Designing a small binder for a Halorarius NUDIX protein

A backbone edge needs hydrogen-bond partners, nonpolar side chains need cover from water, and charged groups are costly to bury. This site, on a NUDIX domain-containing protein from Halorarius, presents all three demands to a 69-residue minibinder. The structures and binding effects described here are all computed, and none has been measured.

Target sequence: MAEATDPETVVERSRDHTERLLDEALDPFPHATTLDPLVIDPPRYFDDSFPDSADEQFDRWAGIGGANVFDVRDGEPKMLAVKPGYKQRWTGPGGDLERADRPEGAPRSDRATTGGSREWESLAETARREVREETNYEVELTGVFYAREVHIDYGPPAPVRIPMVVYTARPVEGRLAVPWNRVPSGEPEIEDARWFAADDLPENLQDRERIRACLEEME

Starting binder: DDIVQRIKISYEQMDDDDDDDDDDDRTVHVTVTYIDSNGNTKTEDYDFDLSDNTLPEIFSRVLKMVFNI

Modelled complex:
């Protein structure tokens, strides 16, 4: 029943997906920092796991959005970090790009027939949603910490691409609360969340030195 | 700085013949190697039990763990 798409079409569709979402993400922020692509080498056991279609790739993984949230607290610049239960490191809040019509949250605004079906949320929407879900803050995006393509090397003819953006942000509403969501095995999705000053940043914080530089510029 | 440029994911299936349970107690050790722009490496290690997971499920979980930044 399933109809395989040739790999060159998968590569082309993933590139178009990535470029469109990154263009959208960066439009409000000219001169955003763009990094070289991040290359992923999947395990060799899956050398023949090239996705059968772009939709299969996007079901696996469609993009990443997050935000490094900064604020002055107790007279001192701080950054908001989370510790996911499944990771060994602290990181800014973030997560997977989702399709625009998420079943959760009830389709109260189901009549959001804004002239058609957007297939994907924007990366800005991903970033704001993930901060809210993981820390209970609503944020205003203030810039781009970095943007990059993720190149997943499944082998010929070329890597498959997905977009990645980490914004900078500031809180506009809410107060820190860690969600108590559990996976079916009972483990927390987010183990902890904290505001950190520059001299308190965890040694294992993702992007630690670049975050410290941002904090120092706020002083 | 420590900008990661490449991530390699590898695994090793651990053969534990000392376990007298059924043979579904095997462990897969997954190593995630992060390589920065200077060629420095950092690794993270994870263990999964094949009685609870298939190999595709393990690698899907590892990919998501790497990228829920």
């Amino acid at each position: 029943m399933a109809e395989a798409t040739d790999p060159e079409t998968v590569v082309e569709r993933s590139r178009d997906h990535t470029e469109r979402l990154l263009d959208e993400a960066l439009d409000p922020f000219p001169h955003a920092t763009t990094l070289d692509p991040l290359v992923i080498d999947p395990p060799r056991y899956f050398d023949d796991s090239f996705p059968d279609s772009a939709d299969e790739q996007f079901d696996r993984w469609a993009g990443i959005g997050g935000a490094n949230v900064f604020d002055v607290r107790d007279g001192e610049p701080k950054m908001l970090a989370v510790k996911p239960g499944y990771k060994q490191r602290w990181t800014g809040p973030g997560g997977d790009l989702e399709r625009a019509d998420r079943p959760e949250g009830a389709p109260r605004s189901d009549r959001a027939t804004t002239g058609g079906s957007r297939e994907w949320e924007s990366l800005a929407e991903t970033a704001r949603r993930e901060v809210r879900e993981e820390t209970n803050y609503e944020v205003e995006l203030t810039g781009v910490f970095y943007a990059r393509e993720v190149h997943i090397d499944y082998g010929p003819p070329a890597p498959v691409r997905i977009p990645m953006v980490v914004y900078t942000a500031r809180p506009v509403e809410g107060r820190l609360a860690v969600p108590w969501n559990r996976v079916p095995s009972g483990e927390p999705e987010i183990e902890d969340a904290r505001w950190f000053a520059a001299d308190d940043l965890p040694e294992n914080l993702q992007d630690r030195e670049r975050i410290r530089a941002c904090l120092e510029e706020m002083e | 700085d420590d900008i990661v440029q490449r991530i390699k994911i590898s695994y090793e299936q651990m053969d534990d013949d000392d376990d007298d349970d059924d043979d579904d107690d095997r462990t897969v050790h997954v190593t995630v190697t992060y390589i920065d722009s200077n060629g420095n490496t950092k690794t993270e290690d994870y263990d999964f039990d094949l009685s609870d997971n298939t190999l595709p499920e393990i690698f899907s979980r590892v990919l998501k763990m790497v990228f829920n930044i």

In the starting model, the binder's first strand pairs with target Val39 and Asp41, while its helix and tail lie against aromatic and aliphatic side chains. Every substitution is in the binder. Each mutant is built on and compared with the baseline, the best design so far, and its substitutions carry forward only if it becomes the new baseline.

1. Problem: What follows from isoleucine 9 to serine, tyrosine 34 to lysine and valine 66 to phenylalanine? Solution: Predicted affinity falls sharply, and no reliable pose emerges. Binder Ile9 normally pairs its backbone with target Asp41 and rests against Pro43, whereas the other two positions contribute little contact. Small, polar serine may cover the proline poorly, though any of the three could disturb the fold.

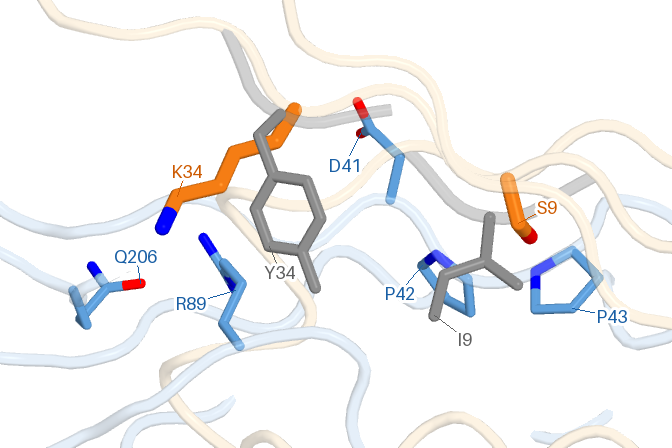
Isoleucine 9 to serine and tyrosine 34 to lysine, overlaid on the earlier pose near target Asp41, Pro43 and Arg89, with old side chains gray, new ones orange and target residues blue. Here and below, any dashes link polar atoms that lie close in one sampled model; the discussion ignores those that don't recur across predictions.

2. Problem: How does the binder respond to aspartate 1 to glutamate, arginine 6 to valine and glutamate 44 to tryptophan? Solution: There is a steep fall in predicted affinity, with no trustworthy placement. In the baseline, binder Arg6 forms a salt bridge with target Asp41, and binder Glu44 with target Arg89. Neutral replacements can make neither, a plausible cause.

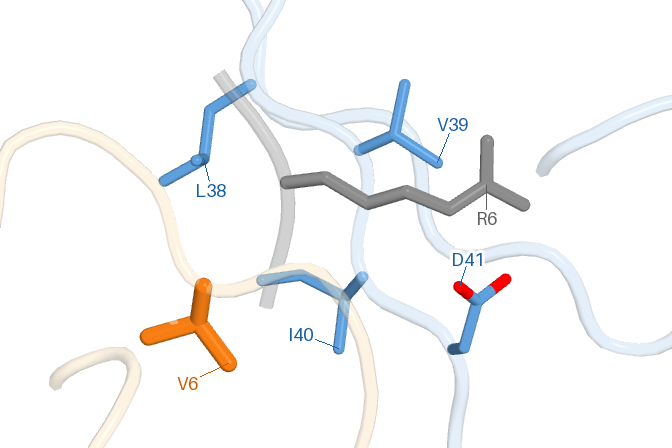
Arginine 6 to valine, overlaid on the earlier pose beside target Val39 and Asp41.

3. Problem: What about arginine 6 to tyrosine and isoleucine 7 to phenylalanine, neighbors in the first strand? Solution: Predicted affinity falls a long way, and the pose is uncertain. Tyrosine lacks the charge that pairs with target Asp41, and a rigid ring may not fit where binder Ile7 meets target Leu38 and Ile40.

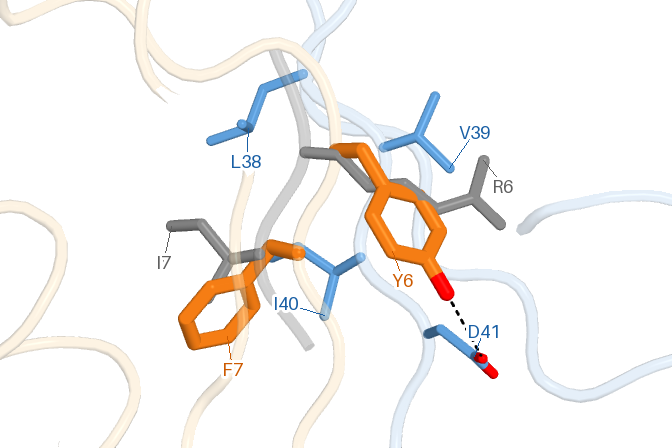
Arginine 6 to tyrosine and isoleucine 7 to phenylalanine, with target Leu38 through Asp41.

4. Problem: What do valine 4 to phenylalanine and lysine 64 to glutamate do? Solution: Predicted affinity holds about level. Binder Phe4 keeps the backbone hydrogen bond to target Arg148 and adds packing on Gln206, while binder Glu64 sits near the like charge of target Asp96. The effects may cancel, or both may be small.

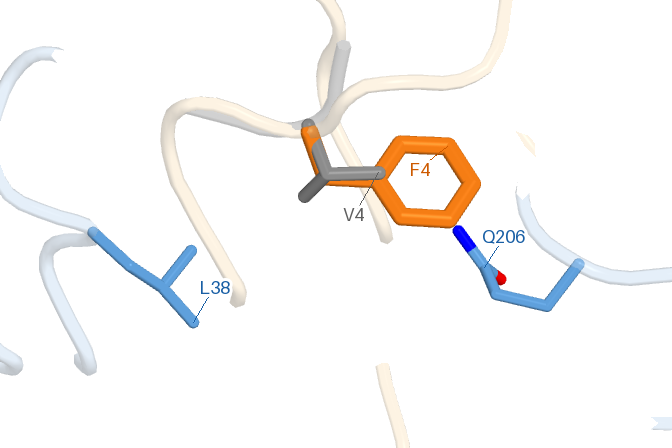
Valine 4 to phenylalanine, with target Leu38 and Gln206.

5. Problem: How does the helix take leucine 55 to tyrosine and methionine 65 to glutamate? Solution: Predicted affinity falls. Binder residue 55 trades target Tyr45 for Phe46, and residue 65 leaves target Tyr86, merely grazing the loop beyond. New hydrogen bonds from binder Asn68 apparently cannot make up for the lost packing.

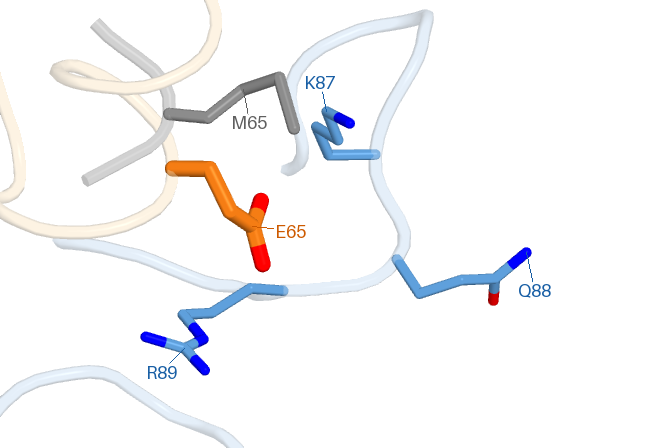
Methionine 65 to glutamate near target Lys87, Gln88 and Arg89, with the old binder overlaid on the new pose.

6. Problem: What comes of tyrosine 11 to phenylalanine and proline 56 to asparagine? Solution: Predicted affinity rises, and this mutant becomes the baseline. Binder Phe11 keeps the contact with target Tyr45 and adds Pro43, while binder Asn56 only brushes target Phe46. A ring without a hydroxyl may suit this nonpolar patch, but removing proline could also help the helix, so the credit cannot be divided.

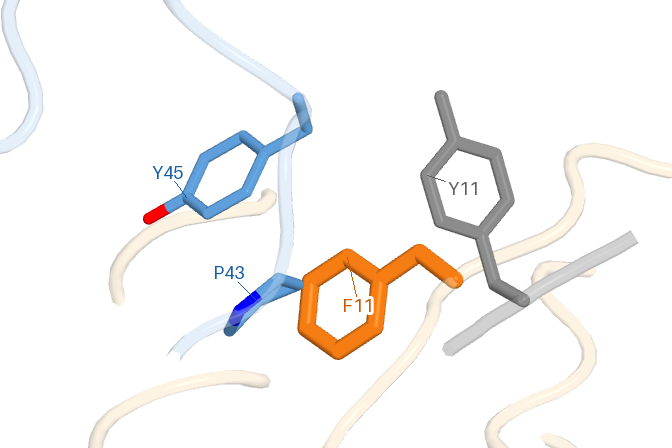
Tyrosine 11 to phenylalanine, with target Pro43 and Tyr45.

7. Problem: What is the effect of isoleucine 3 to aspartate, valine 4 to isoleucine and arginine 61 to glutamate? Solution: The mutant's predicted affinity falls. Binder Asp3 gains a salt bridge to target Arg210 but puts a charge against Leu35. Binder residue 4 keeps its backbone bond, and residue 61 loses its hydrogen bond to target Ser185. A new salt bridge does not guarantee a net gain.

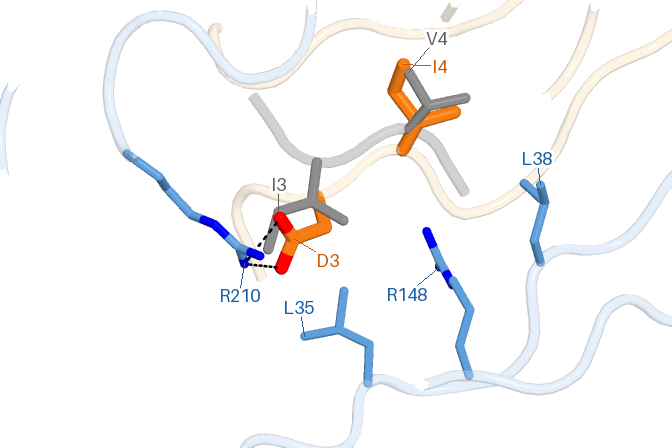
Isoleucine 3 to aspartate and valine 4 to isoleucine, with target Leu35, Leu38, Arg148 and Arg210.

8. Problem: Where do glutamine 5 to glycine, glutamate 44 to glutamine and asparagine 68 to aspartate lead? Solution: Predicted affinity falls heavily. Binder Gly5 still pairs with target Val39, though glycine tends to loosen strands. Binder Gln44 loses the salt bridge to target Arg89, and binder Asp68 swaps target Thr91 and Gly92 for Tyr86 and Lys87. The backbone bond to target Arg148 also disappears, so several losses may add up.

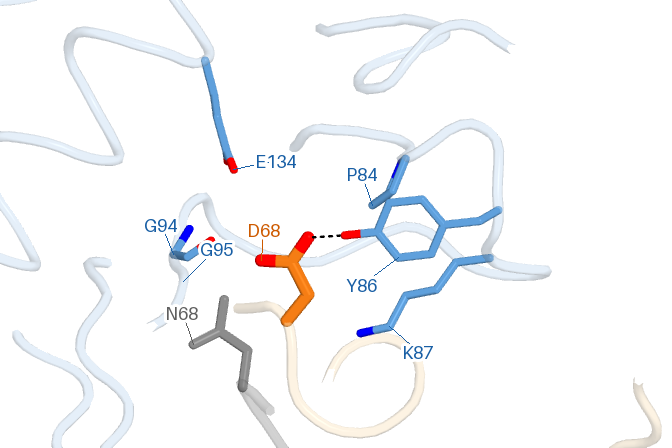
Asparagine 68 to aspartate near target Tyr86 and Lys87, with the old binder overlaid on the new pose.

9. Problem: What happens with glutamine 5 to isoleucine and lysine 64 to arginine? Solution: Predicted affinity barely moves. Binder Ile5 retains the backbone pairing with target Val39, and binder Arg64 preserves the salt bridge that lysine makes to target Asp96 in this baseline. Both do much the same job as before.

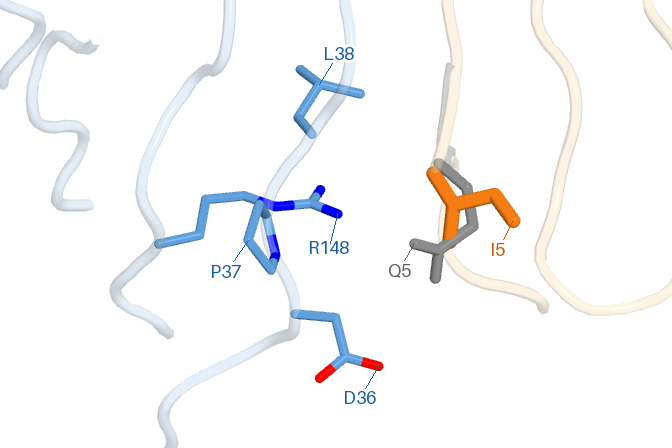
Glutamine 5 to isoleucine, with target Pro37, Leu38 and Arg148.

10. Problem: How does the first strand fare with arginine 6 to histidine, isoleucine 9 to leucine and phenylalanine 11 to leucine? Solution: Predicted affinity falls steeply, and the binder shifts position. Binder His6 offers target Asp41 a hydrogen bond in place of a salt bridge. Binder Leu9 keeps isoleucine's contacts, but Leu11 loses target Pro43. Similar residue types may still fit this strand quite differently.

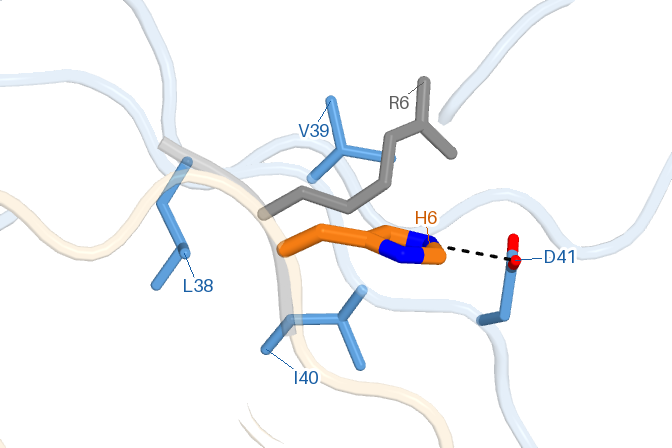
Arginine 6 to histidine, with target Val39 and Asp41.

11. Problem: What results from tyrosine 46 to glutamine and serine 60 to asparagine? Solution: A fall in predicted affinity follows. Binder Tyr46 only skims target Tyr86 and Gln88, and its replacement skims Lys87. Binder residue 60 loses a faint touch on target Arg60, and binder Glu44 stops packing on target Gln88. These small changes do not clearly explain the result.

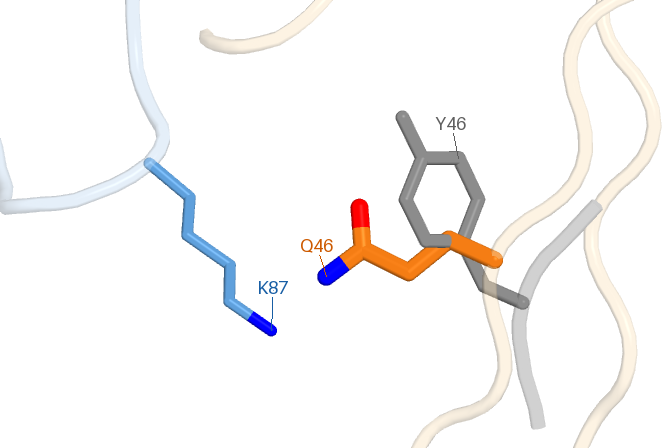
Tyrosine 46 to glutamine near target Lys87, with the old binder overlaid on the new pose.

12. Problem: What do phenylalanine 11 to lysine, serine 60 to tryptophan and arginine 61 to leucine bring? Solution: Predicted affinity falls. Binder Trp60 adds packing on target Arg60 and Tyr154, but binder Lys11 gives up target Pro43, and binder Leu61 loses the bond to target Ser185. The losses seem to outweigh the added surface.

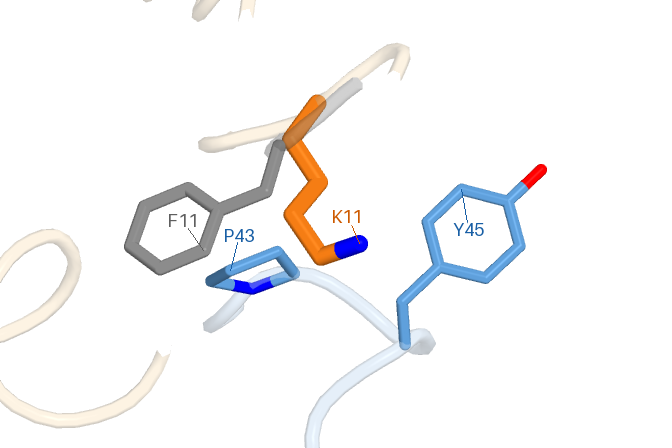
Phenylalanine 11 to lysine, with target Pro43 and Tyr45.

13. Problem: How do tyrosine 34 to leucine and serine 60 to leucine compare with the baseline? Solution: Predicted affinity is essentially unchanged. Binder residue 34 loses its hydrogen bond and packing with target Arg89, while binder Leu60 settles against target Arg60. This could be an even trade, or neither contact may matter much.

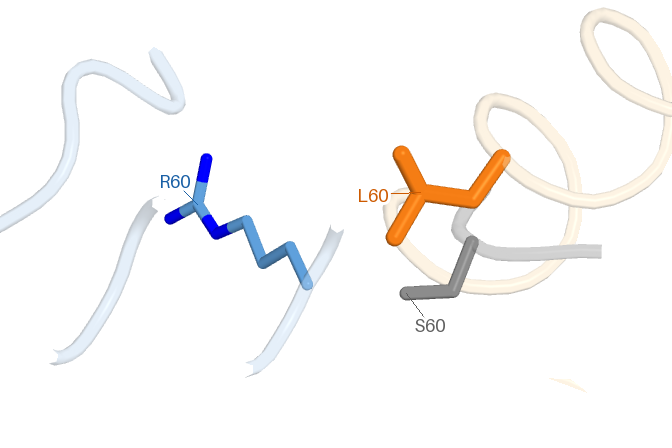
Serine 60 to leucine, with target Arg60.

14. Problem: What follows phenylalanine 11 to glutamine, asparagine 53 to arginine and valine 66 to isoleucine? Solution: Predicted affinity falls, and the pose moves. Binder Gln11 scarcely reaches target Tyr45 and misses Pro43, while the other two new residues make no lasting contact. The decline again accompanies loss of the ring at position 11, suggesting that this patch prefers a broad nonpolar face.

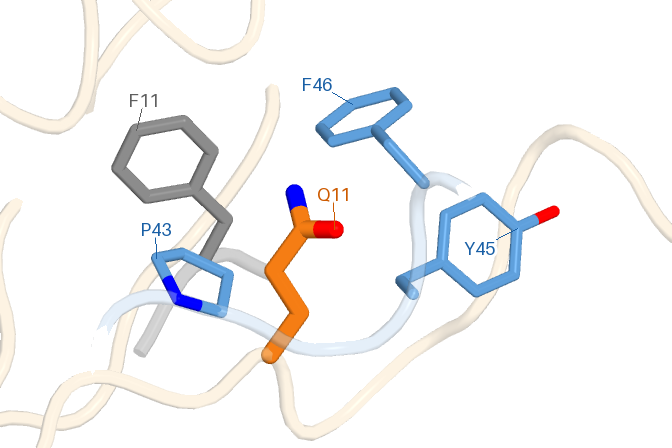
Phenylalanine 11 to glutamine, with target Pro43, Tyr45 and Phe46.

15. Problem: What about isoleucine 9 to leucine, leucine 55 to methionine and phenylalanine 67 to aspartate? Solution: The fall in predicted affinity is large. Binder Leu9 keeps its strand pairing, but Met55 loses target Tyr45. Binder Asp67 brings a charge against target Ile64 and close to negative Asp96. Burial and repulsion are likely penalties, although this mutant does not isolate them.

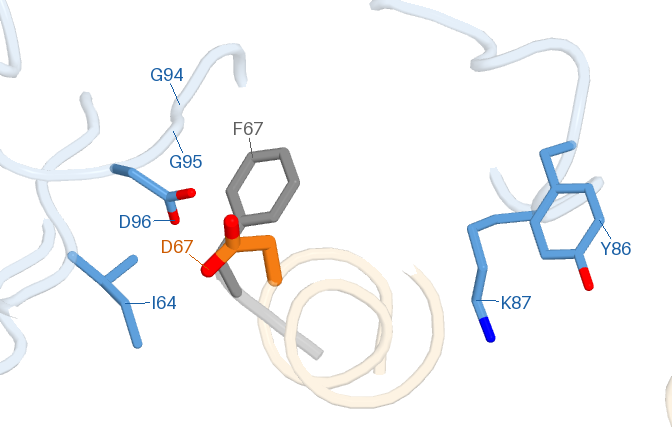
Phenylalanine 67 to aspartate, with target Ile64, Lys87 and Asp96.

16. Problem: What is the outcome of aspartate 36 to tyrosine, methionine 65 to lysine and asparagine 68 to serine? Solution: Predicted affinity rises, making this mutant the baseline. Binder Lys65 replaces packing on target Tyr86 with a hydrogen bond to its backbone. Binder Ser68 bonds to target Lys87 instead of Gly92 and stays against Thr91, while binder Tyr36 makes no persistent contact. Binder Phe67 and Ile69 gain packing on target Leu38 and Met164, respectively, so the tail may sit better.

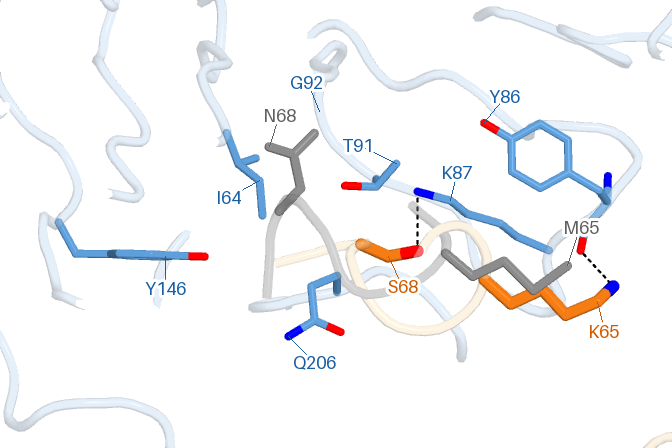
Methionine 65 to lysine and asparagine 68 to serine, with target Tyr86, Lys87 and Thr91.

17. Problem: What do valine 4 to glutamine, serine 10 to glutamine and serine 68 to isoleucine do? Solution: Predicted affinity stays about the same. Binder Gln4 exchanges packing on target Leu38 for a hydrogen bond to Gln206, and binder Gln10 loses a slight touch on target Pro43. Binder Ile68 bonds to target Lys87 through its backbone, suggesting that serine's hydroxyl is dispensable.

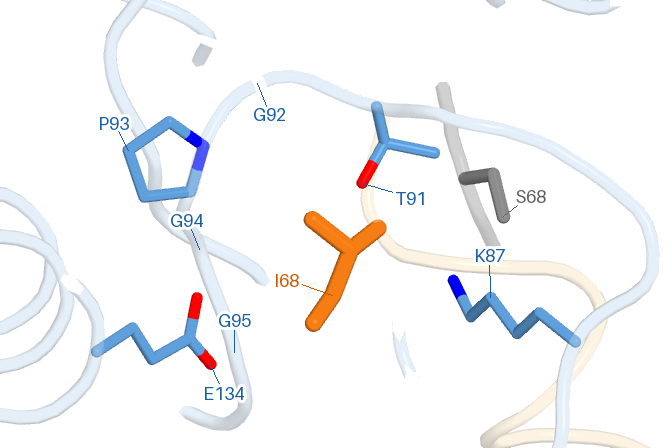
Serine 68 to isoleucine, with target Lys87, Thr91 and Gly92.

The best design overall is mutant 16, which also carries both substitutions from mutant 6. It has a confidently modelled interface and higher predicted affinity than the starting binder.

Final binder: DDIVQRIKISFEQMDDDDDDDDDDDRTVHVTVTYIYSNGNTKTEDYDFDLSDNTLNEIFSRVLKKVFSI

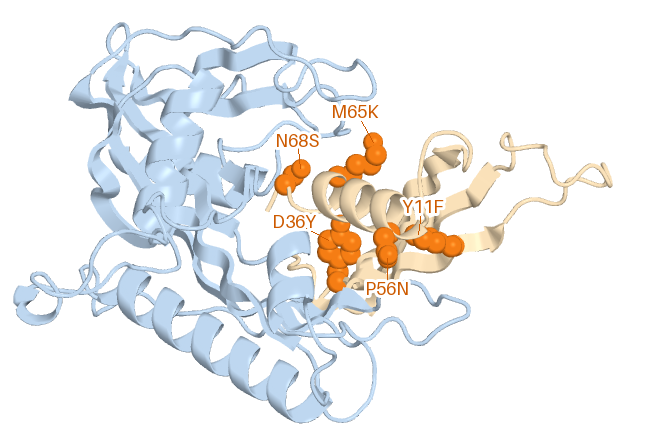
The final complex, with the target pale blue, the binder pale orange and side chains that differ from the start as orange spheres.

What does this target want? Because substitutions come in groups, preferences at single positions remain inferences. The predictions favor a binder strand whose residues 5, 7 and 9 pair with target Val39 and Asp41, with isoleucines at 7 and 9 covering target Leu38, Ile40 and Pro43. They favor binder Phe11 over target Pro43 and Tyr45, and opposite charges across the interface: binder Arg6 with target Asp41, and binder Glu44 with target Arg89.

In the helix and tail, the favored design keeps binder Leu55 on target Tyr45, binder Phe59 against target Pro42, Pro43 and Tyr154, and binder Phe67 among target Leu38, Ile40, Trp61, Ile64, Val150 and Met164. Binder Lys65 and Ser68 supply hydrogen bonds to target Tyr86 and Lys87, and binder positions 4, 64 and 68 tolerate some variety. The predictions argue against neutralizing binder residue 6 or 44, removing the ring at 11, replacing Arg61, or placing an acid at 67.